The binder covered a surface of YdaF, a putative ribosomal N-acetyltransferase from Rhodobacterales, formed by a loop near the N-terminus, the strand that follows it, the start of a helix and a second loop from farther along the chain. The binder was a 73-residue miniprotein that met this surface with its strands.

Target sequence: MRDIAYLTTARLVLRPLYHDDAEAIVAGVGNYDVAKWLAVVPFPYDHGDAEAFLTSSAAEPRRAWAICDADGLCGVISAQDELGYWLARPVWGRGYGREAAEAARDAAFADPTRKQLSVSHMVGNHRSERLIRSLGFRPVGTTRRRFRALGQDADTALYEMTRADWRRLRRTEQQGRATT

Starting binder: MKKKLKKVKAILDLKLIDGELRLIIAVEERKPDGRRKVRPLKPEQQGKKIKIFKAERNGEALLVNAEIEIIEN

All structures and all effects on binding were computed by a predictive model, and none was measured.

In the starting design, which served as the first lead, binder Ile11, Asp13, Lys15, Ile17, Ile24, Asn58 and Leu63 lined the target's N-terminal loop from Ile4 to Ala10. Binder Ala26 faced target Val13. The binder's third strand, from Arg35 to Pro40, ran across target Arg11 to Glu23 and alongside the second loop at Asp69 to Asp71.

The p.Pro40Gln variant was built from this design and was predicted to be the weaker binder. Binder Pro40 had rested against target Arg11, Leu12 and Asp69. Glutamine kept only the packing with Arg11, while forming hydrogen bonds to the backbone of target Thr9 and Leu12, and binder Lys42 reached target Ala70. The new polar bonds apparently did not repay the lost packing.

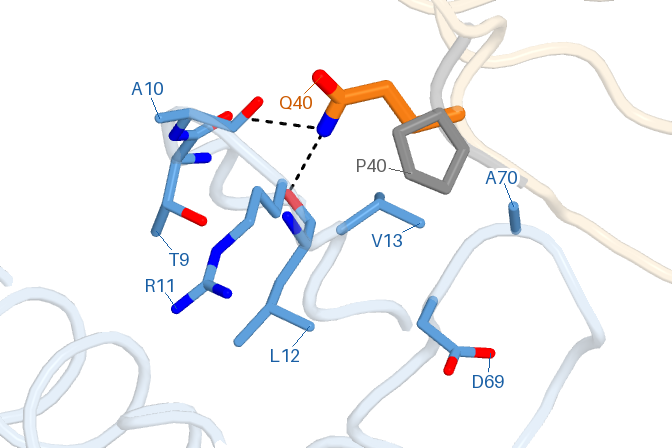
The p.Pro40Gln change near target Thr9, Arg11, Leu12 and Asp69, with the old side chain gray, the new one orange and target residues blue. These views use one predicted model apiece and draw its polar contacts as dashes; the text follows the consensus of the predictions, so the two can differ.

With p.Ala26Tyr, predicted binding weakened sharply. The methyl group of binder Ala26, on the second strand, had touched target Val13, and with tyrosine there the model could not place the binder reliably. A large aromatic ring probably did not fit where the two proteins lay so close together.

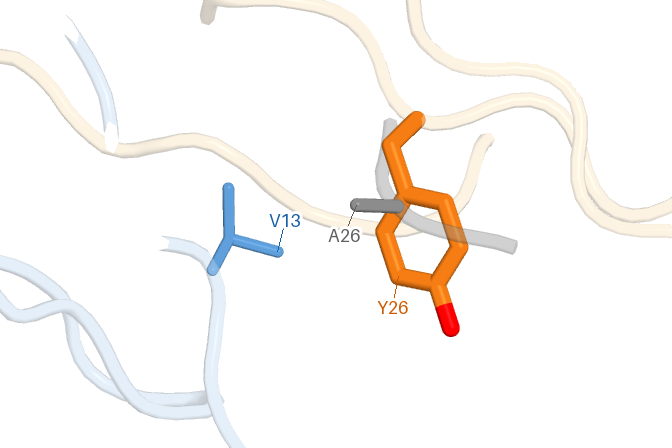
The p.Ala26Tyr change beside target Val13.

Variant p.Lys15Ala/p.Lys37Ile showed a large loss in computed affinity. In the current lead, binder Lys15 on the first strand donated a hydrogen bond to the backbone of target Thr8 and lay along Thr8 and Thr9, while binder Lys37 touched target Asp71. The variant gave no trustworthy complex to inspect, and this result alone could not divide the blame between the changes.

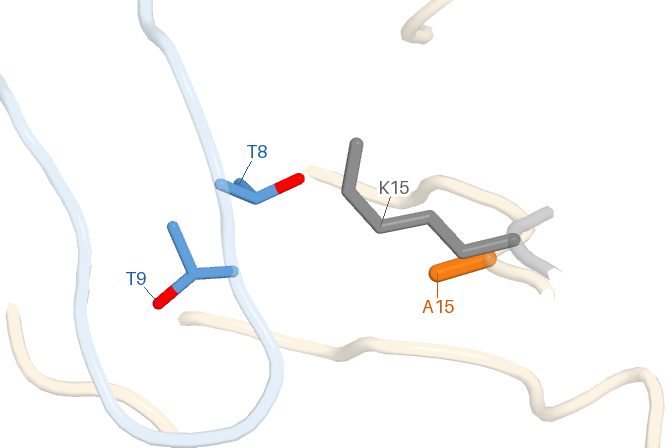
The p.Lys15Ala change beside target Thr8 and Thr9.

Modelled binding with p.Asp13Glu/p.Arg36Pro worsened greatly. The longer glutamate still made a hydrogen bond to target Thr8 but no longer nestled against it, and proline replaced arginine's packing against target Tyr18 with a backbone hydrogen bond. Binder Arg35 also lost its salt bridge to target Glu23, and binder Ile24 and Lys37 left target Thr8 and Asp71, although binder Pro40 gained target Val13 and Ala70. Such scattered effects suggested that the binder had shifted, through either change or both.

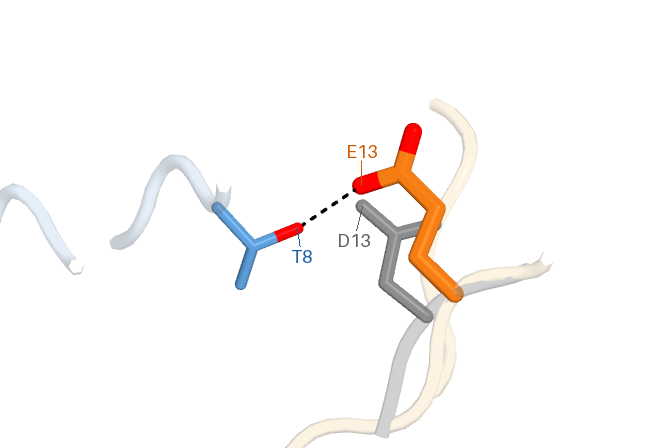
The p.Asp13Glu change beside target Thr8.

Relative to the current lead, p.Ile17Val/p.Ile24Gly was predicted to strongly disfavor complex formation. Both changes removed hydrophobic bulk: valine lost isoleucine's steady contact with target Ala10, and glycine only grazed target Thr8. Binder Lys15 stopped lying against target Thr8 and Thr9, as did binder Asn58 against target Tyr6. New contacts from binder Asp13 to the target Thr8 backbone and from binder Pro40 to target Val13 did not compensate. One or both isoleucines may have helped seat the whole loop.

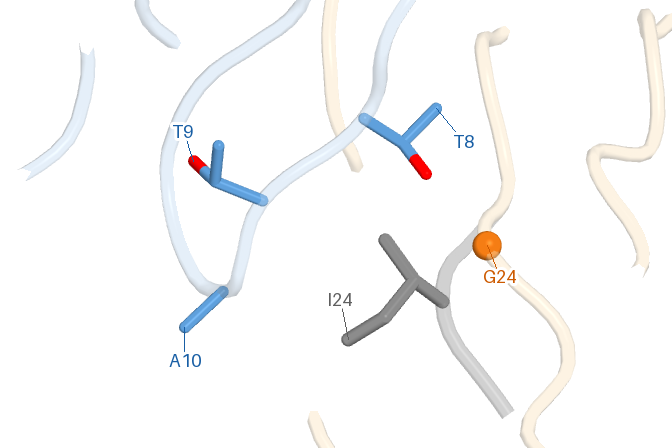
The p.Ile24Gly change near target Thr8, Thr9 and Ala10.

The effect of p.Lys15Ala alone was a reduction in predicted binding. Alanine could neither bond to the backbone of target Thr8 nor keep lysine's packing with Thr8 and Thr9. Binder Asp13 also lost its packing against target Thr8, while binder Pro40 picked up target Ala70. The loss was milder than with p.Lys15Ala/p.Lys37Ile, implying that the isoleucine had done additional harm in that pair.

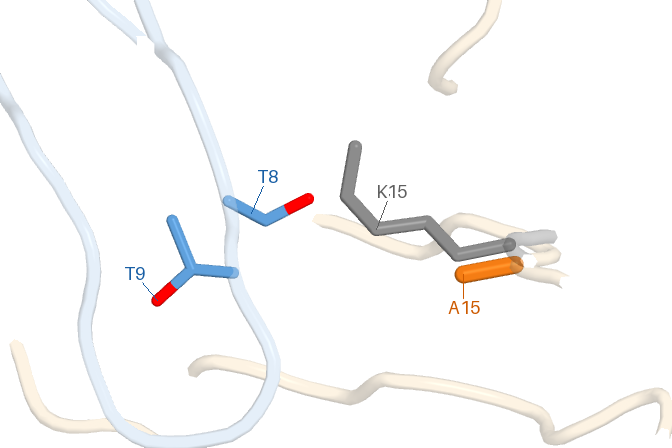
The p.Lys15Ala change with target Thr8 and Thr9.

The p.Leu16Lys/p.Pro40Leu variant was predicted to be the stronger binder, and it became the current lead. Binder Leu40 kept the packing with target Arg11 and Leu12 and formed a backbone-to-backbone hydrogen bond with target Asp69. Proline lacks an amide hydrogen, so replacing it can free the backbone for such pairing, though glutamine had not produced it. Binder Arg36 gained a salt bridge and a backbone hydrogen bond with target Asp20, and binder Lys42 met target Ala70, while binder Val38 left target Val13 and binder Asn58 lost its bond to target Ala5. Binder position 16 had no lasting target contact before or after, making Leu40 the likelier cause, but the changes were not tested separately.

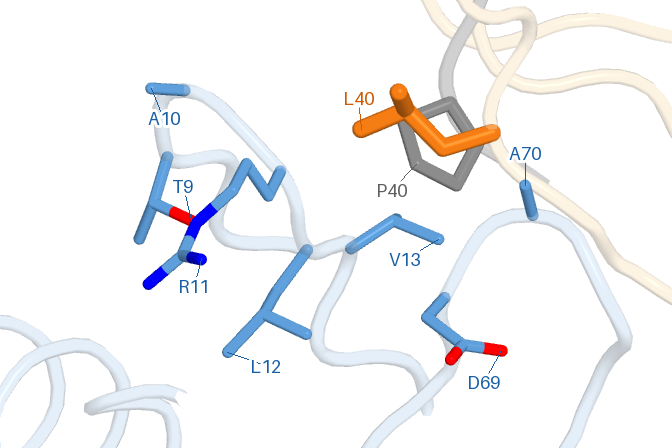
The p.Pro40Leu change near target Arg11, Leu12 and Asp69.

With p.Ile17Met, computed binding fell steeply. Methionine still touched target Ala10, and the only contact lost was between binder Lys15 and target Thr9. Beta-branched isoleucine may have supported the first strand better than flexible methionine, but the contacts did not explain so large a drop.

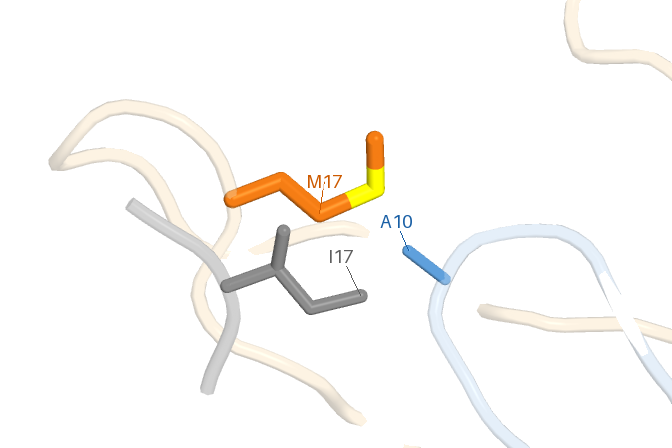
The p.Ile17Met change beside target Ala10.

Variant p.Leu63Lys brought a large loss in predicted affinity. Binder Leu63, on the fifth strand, had leaned on target Tyr6, and with lysine the model found no dependable arrangement of the two proteins. Putting a charge into this hydrophobic contact was probably costly, since lysine would have to shed water to sit there.

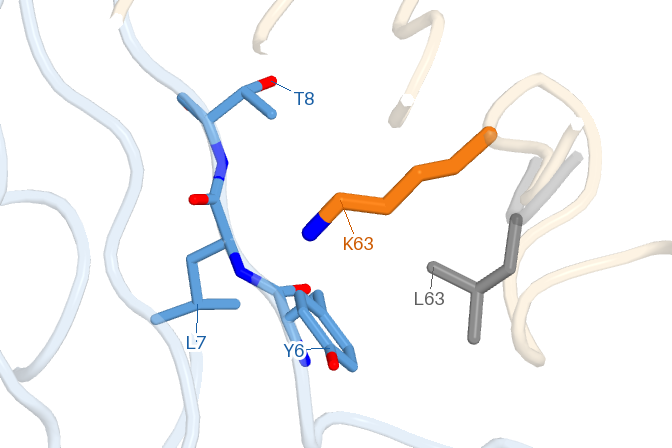
The p.Leu63Lys variant laid onto the earlier design's pose, near target Tyr6, Leu7 and Thr8.

Predicted binding with p.Asn58Asp held about level, and the change was not kept. Binder Asn58, on the fourth strand, had touched target Ala5 and Tyr6 and bonded to the Tyr6 backbone. Aspartate moved its packing to target Ile4 and Ala5 and bonded to the backbones of both Ala5 and Tyr6, in what seemed an even exchange.

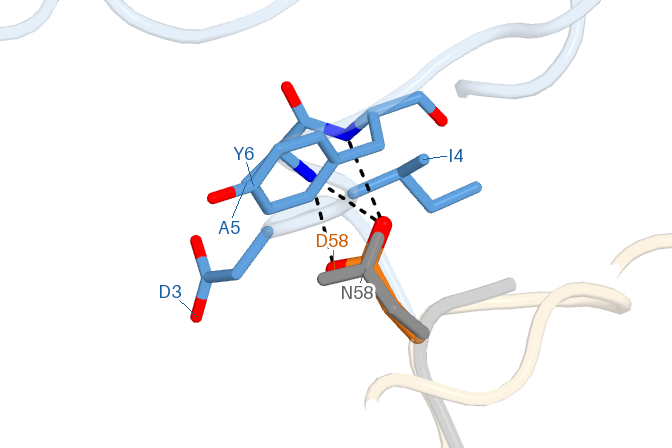
The p.Asn58Asp change near target Ile4, Ala5 and Tyr6.

Relative to the current lead, p.Ala61Val seemed in the model to favor complex formation, and it was carried forward. Binder Ala61, on the fifth strand, had made no consistent contact, whereas valine reached target Tyr6 and joined binder Leu63 there. Binder Val38 also gained contact with target Tyr18. Valine suits a strand, and its extra methyl groups plausibly extended the hydrophobic seat for target Tyr6.

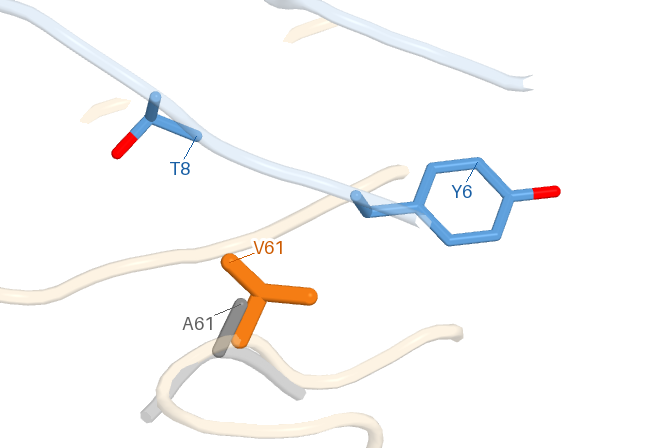
The p.Ala61Val change near target Tyr6 and Thr8.

The predicted effect of p.Arg36Leu/p.Val61Met was a severe reduction in binding. Binder Arg36 had lain against target Tyr18 and held target Asp20 through a salt bridge and a backbone hydrogen bond, while binder Val61 touched target Tyr6. The variant could not be positioned with confidence. Leucine cannot form the salt bridge and methionine may have crowded the tyrosine, so either could have been responsible.

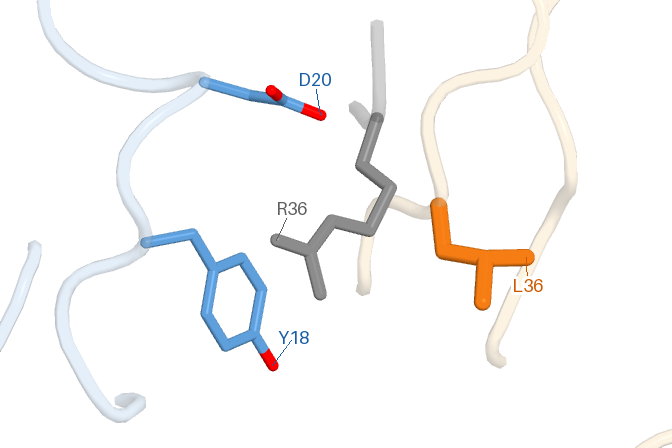
The p.Arg36Leu change near target Tyr18 and Asp20.

The p.Ile17Trp/p.Glu28Gly variant was expected to be a much weaker binder than the current lead. Binder Ile17 had touched target Ala10, whereas binder Glu28 had no stable contact, and the variant's placement was too uncertain to read. Tryptophan may have been too bulky, or glycine may have loosened the second strand, since a residue can matter to the fold without touching the target.

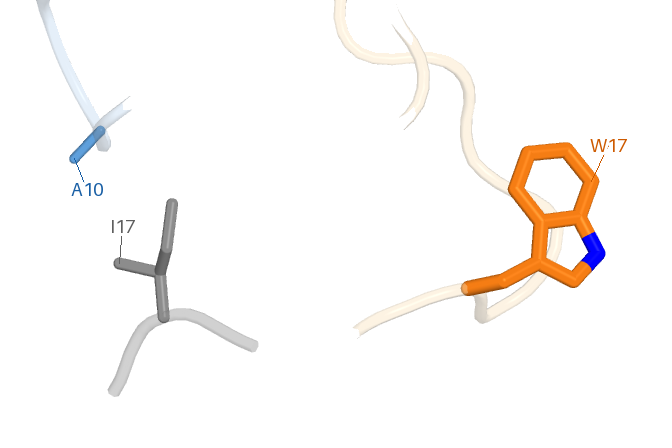
The p.Ile17Trp change beside target Ala10, with the variant laid onto the earlier design's pose.

With p.Asp13Gln/p.Val38Glu, modelled binding weakened drastically. Binder Asp13 had bonded to and rested against target Thr8, and binder Val38 had sat against target Arg15 and Tyr18. No credible complex emerged for the variant. Although glutamate near an arginine might look attractive, it replaced a compact hydrophobic group, and glutamine may have overreached the threonine. Their separate effects remained unknown.

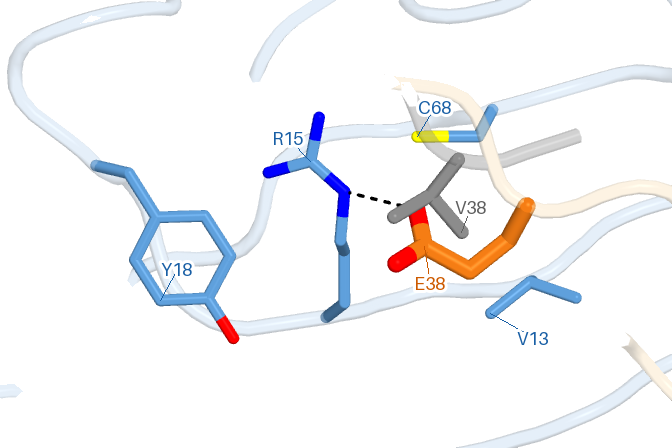
The p.Val38Glu change near target Val13, Arg15, Tyr18 and Cys68.

Variant p.Leu40Met gave a gain in predicted affinity and became the current lead. Methionine preserved the backbone hydrogen bond with target Asp69 and the packing with Arg11 and Leu12, and it added packing with target Val13 and Asp69. Its longer, unbranched side chain appeared to fill the space between the target's two loops more fully than leucine had.

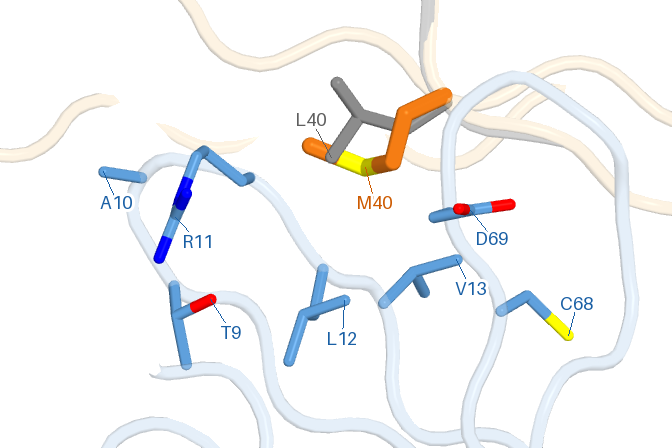
The p.Leu40Met change near target Arg11, Leu12, Val13 and Asp69.

Computed binding with p.Lys15Gln/p.Asn58Leu worsened markedly. Glutamine formed hydrogen bonds to both the backbone and the side chain of target Thr8 but gave up lysine's packing along Thr8 and Thr9. Leucine stayed against target Tyr6 without asparagine's bond to its backbone. Harm from losing the lysine would agree with p.Lys15Ala, although a contribution from leucine could not be excluded.

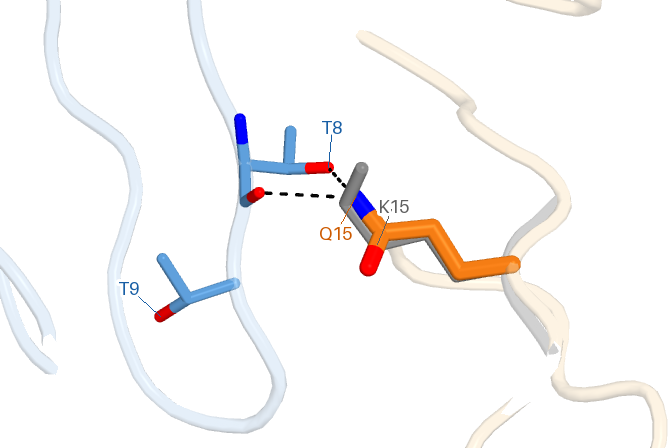
The p.Lys15Gln change beside target Thr8 and Thr9.

Relative to the current lead, p.Asn58Tyr/p.Leu63Met was predicted to leave complex formation about unaffected, and it was not adopted. Both new side chains stayed in contact with target Tyr6, though the hydrogen bond from binder position 58 disappeared. That bond therefore looked replaceable, and methionine seemed an acceptable hydrophobic substitute at binder position 63, unless opposing effects had cancelled.

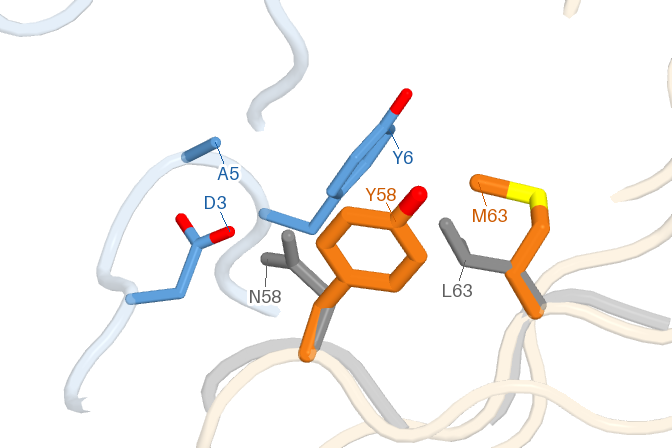
The p.Asn58Tyr/p.Leu63Met changes near target Asp3, Ala5 and Tyr6.

The effect of p.Met40Asn was a large reduction in predicted binding. Asparagine retained the backbone hydrogen bond with target Asp69 and still touched Arg11 and Asp69, but it lost the hydrophobic target residues Leu12 and Val13. Relief of a close approach between like charges, binder Asp33 and target Glu23, did not rescue it. The backbone bond was apparently insufficient without a nonpolar side chain beside it.

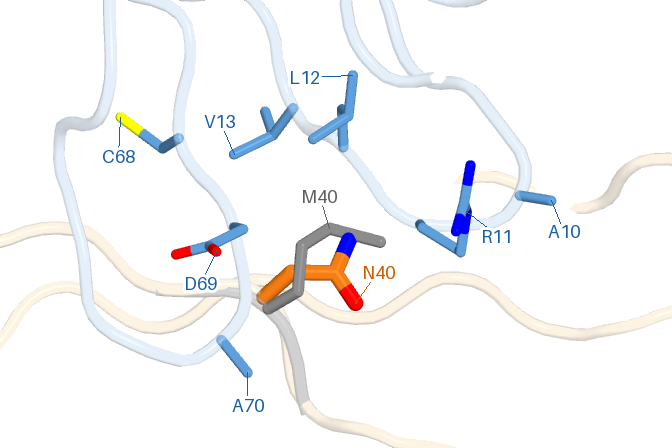
The p.Met40Asn change near target Arg11, Leu12, Val13 and Asp69.

The best design overall carried p.Leu16Lys/p.Pro40Met/p.Ala61Val and was predicted to bind far better than the starting design, with a confidently modelled interface.

Final binder: MKKKLKKVKAILDLKKIDGELRLIIAVEERKPDGRRKVRMLKPEQQGKKIKIFKAERNGEVLLVNAEIEIIEN

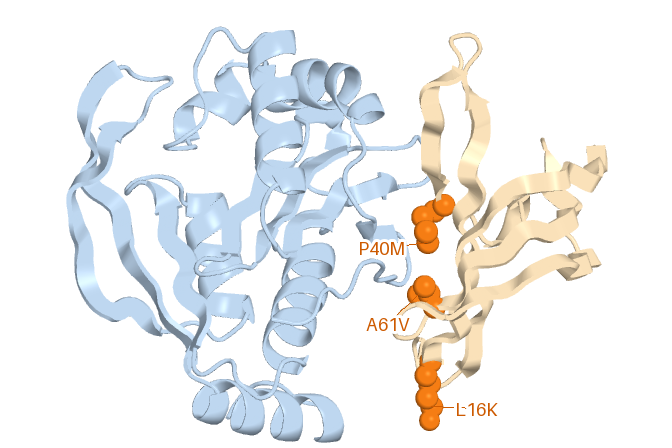
The whole final complex, with the target pale blue, the binder pale orange and the side chains that differ from the start as orange spheres.

Against this target, the predictions favored hydrophobic side chains of well-matched size at two sites. Binder position 40 did best with methionine, followed by leucine, combining packing around target Arg11 and Leu12 with a backbone bond to Asp69. Around target Tyr6, they favored valine at binder position 61 and a nonpolar residue at 63, while position 58 was more permissive.

Along target Thr8 to Ala10, the predictions favored keeping binder Lys15, for its reach and hydrogen bond, and Ile17, for its fit. Binder Asp13 and Ile24 also seemed worth preserving, as did Arg36, Lys37 and Val38 on the third strand, although these were only changed in pairs. The best design held salt bridges from binder Arg35 and Arg36 to target Glu23 and Asp20. The changes to avoid, as modelled, were a polar amide at binder position 40, a bulky ring at 26, a positive charge at 63, shortening Lys15 and reshaping Ile17.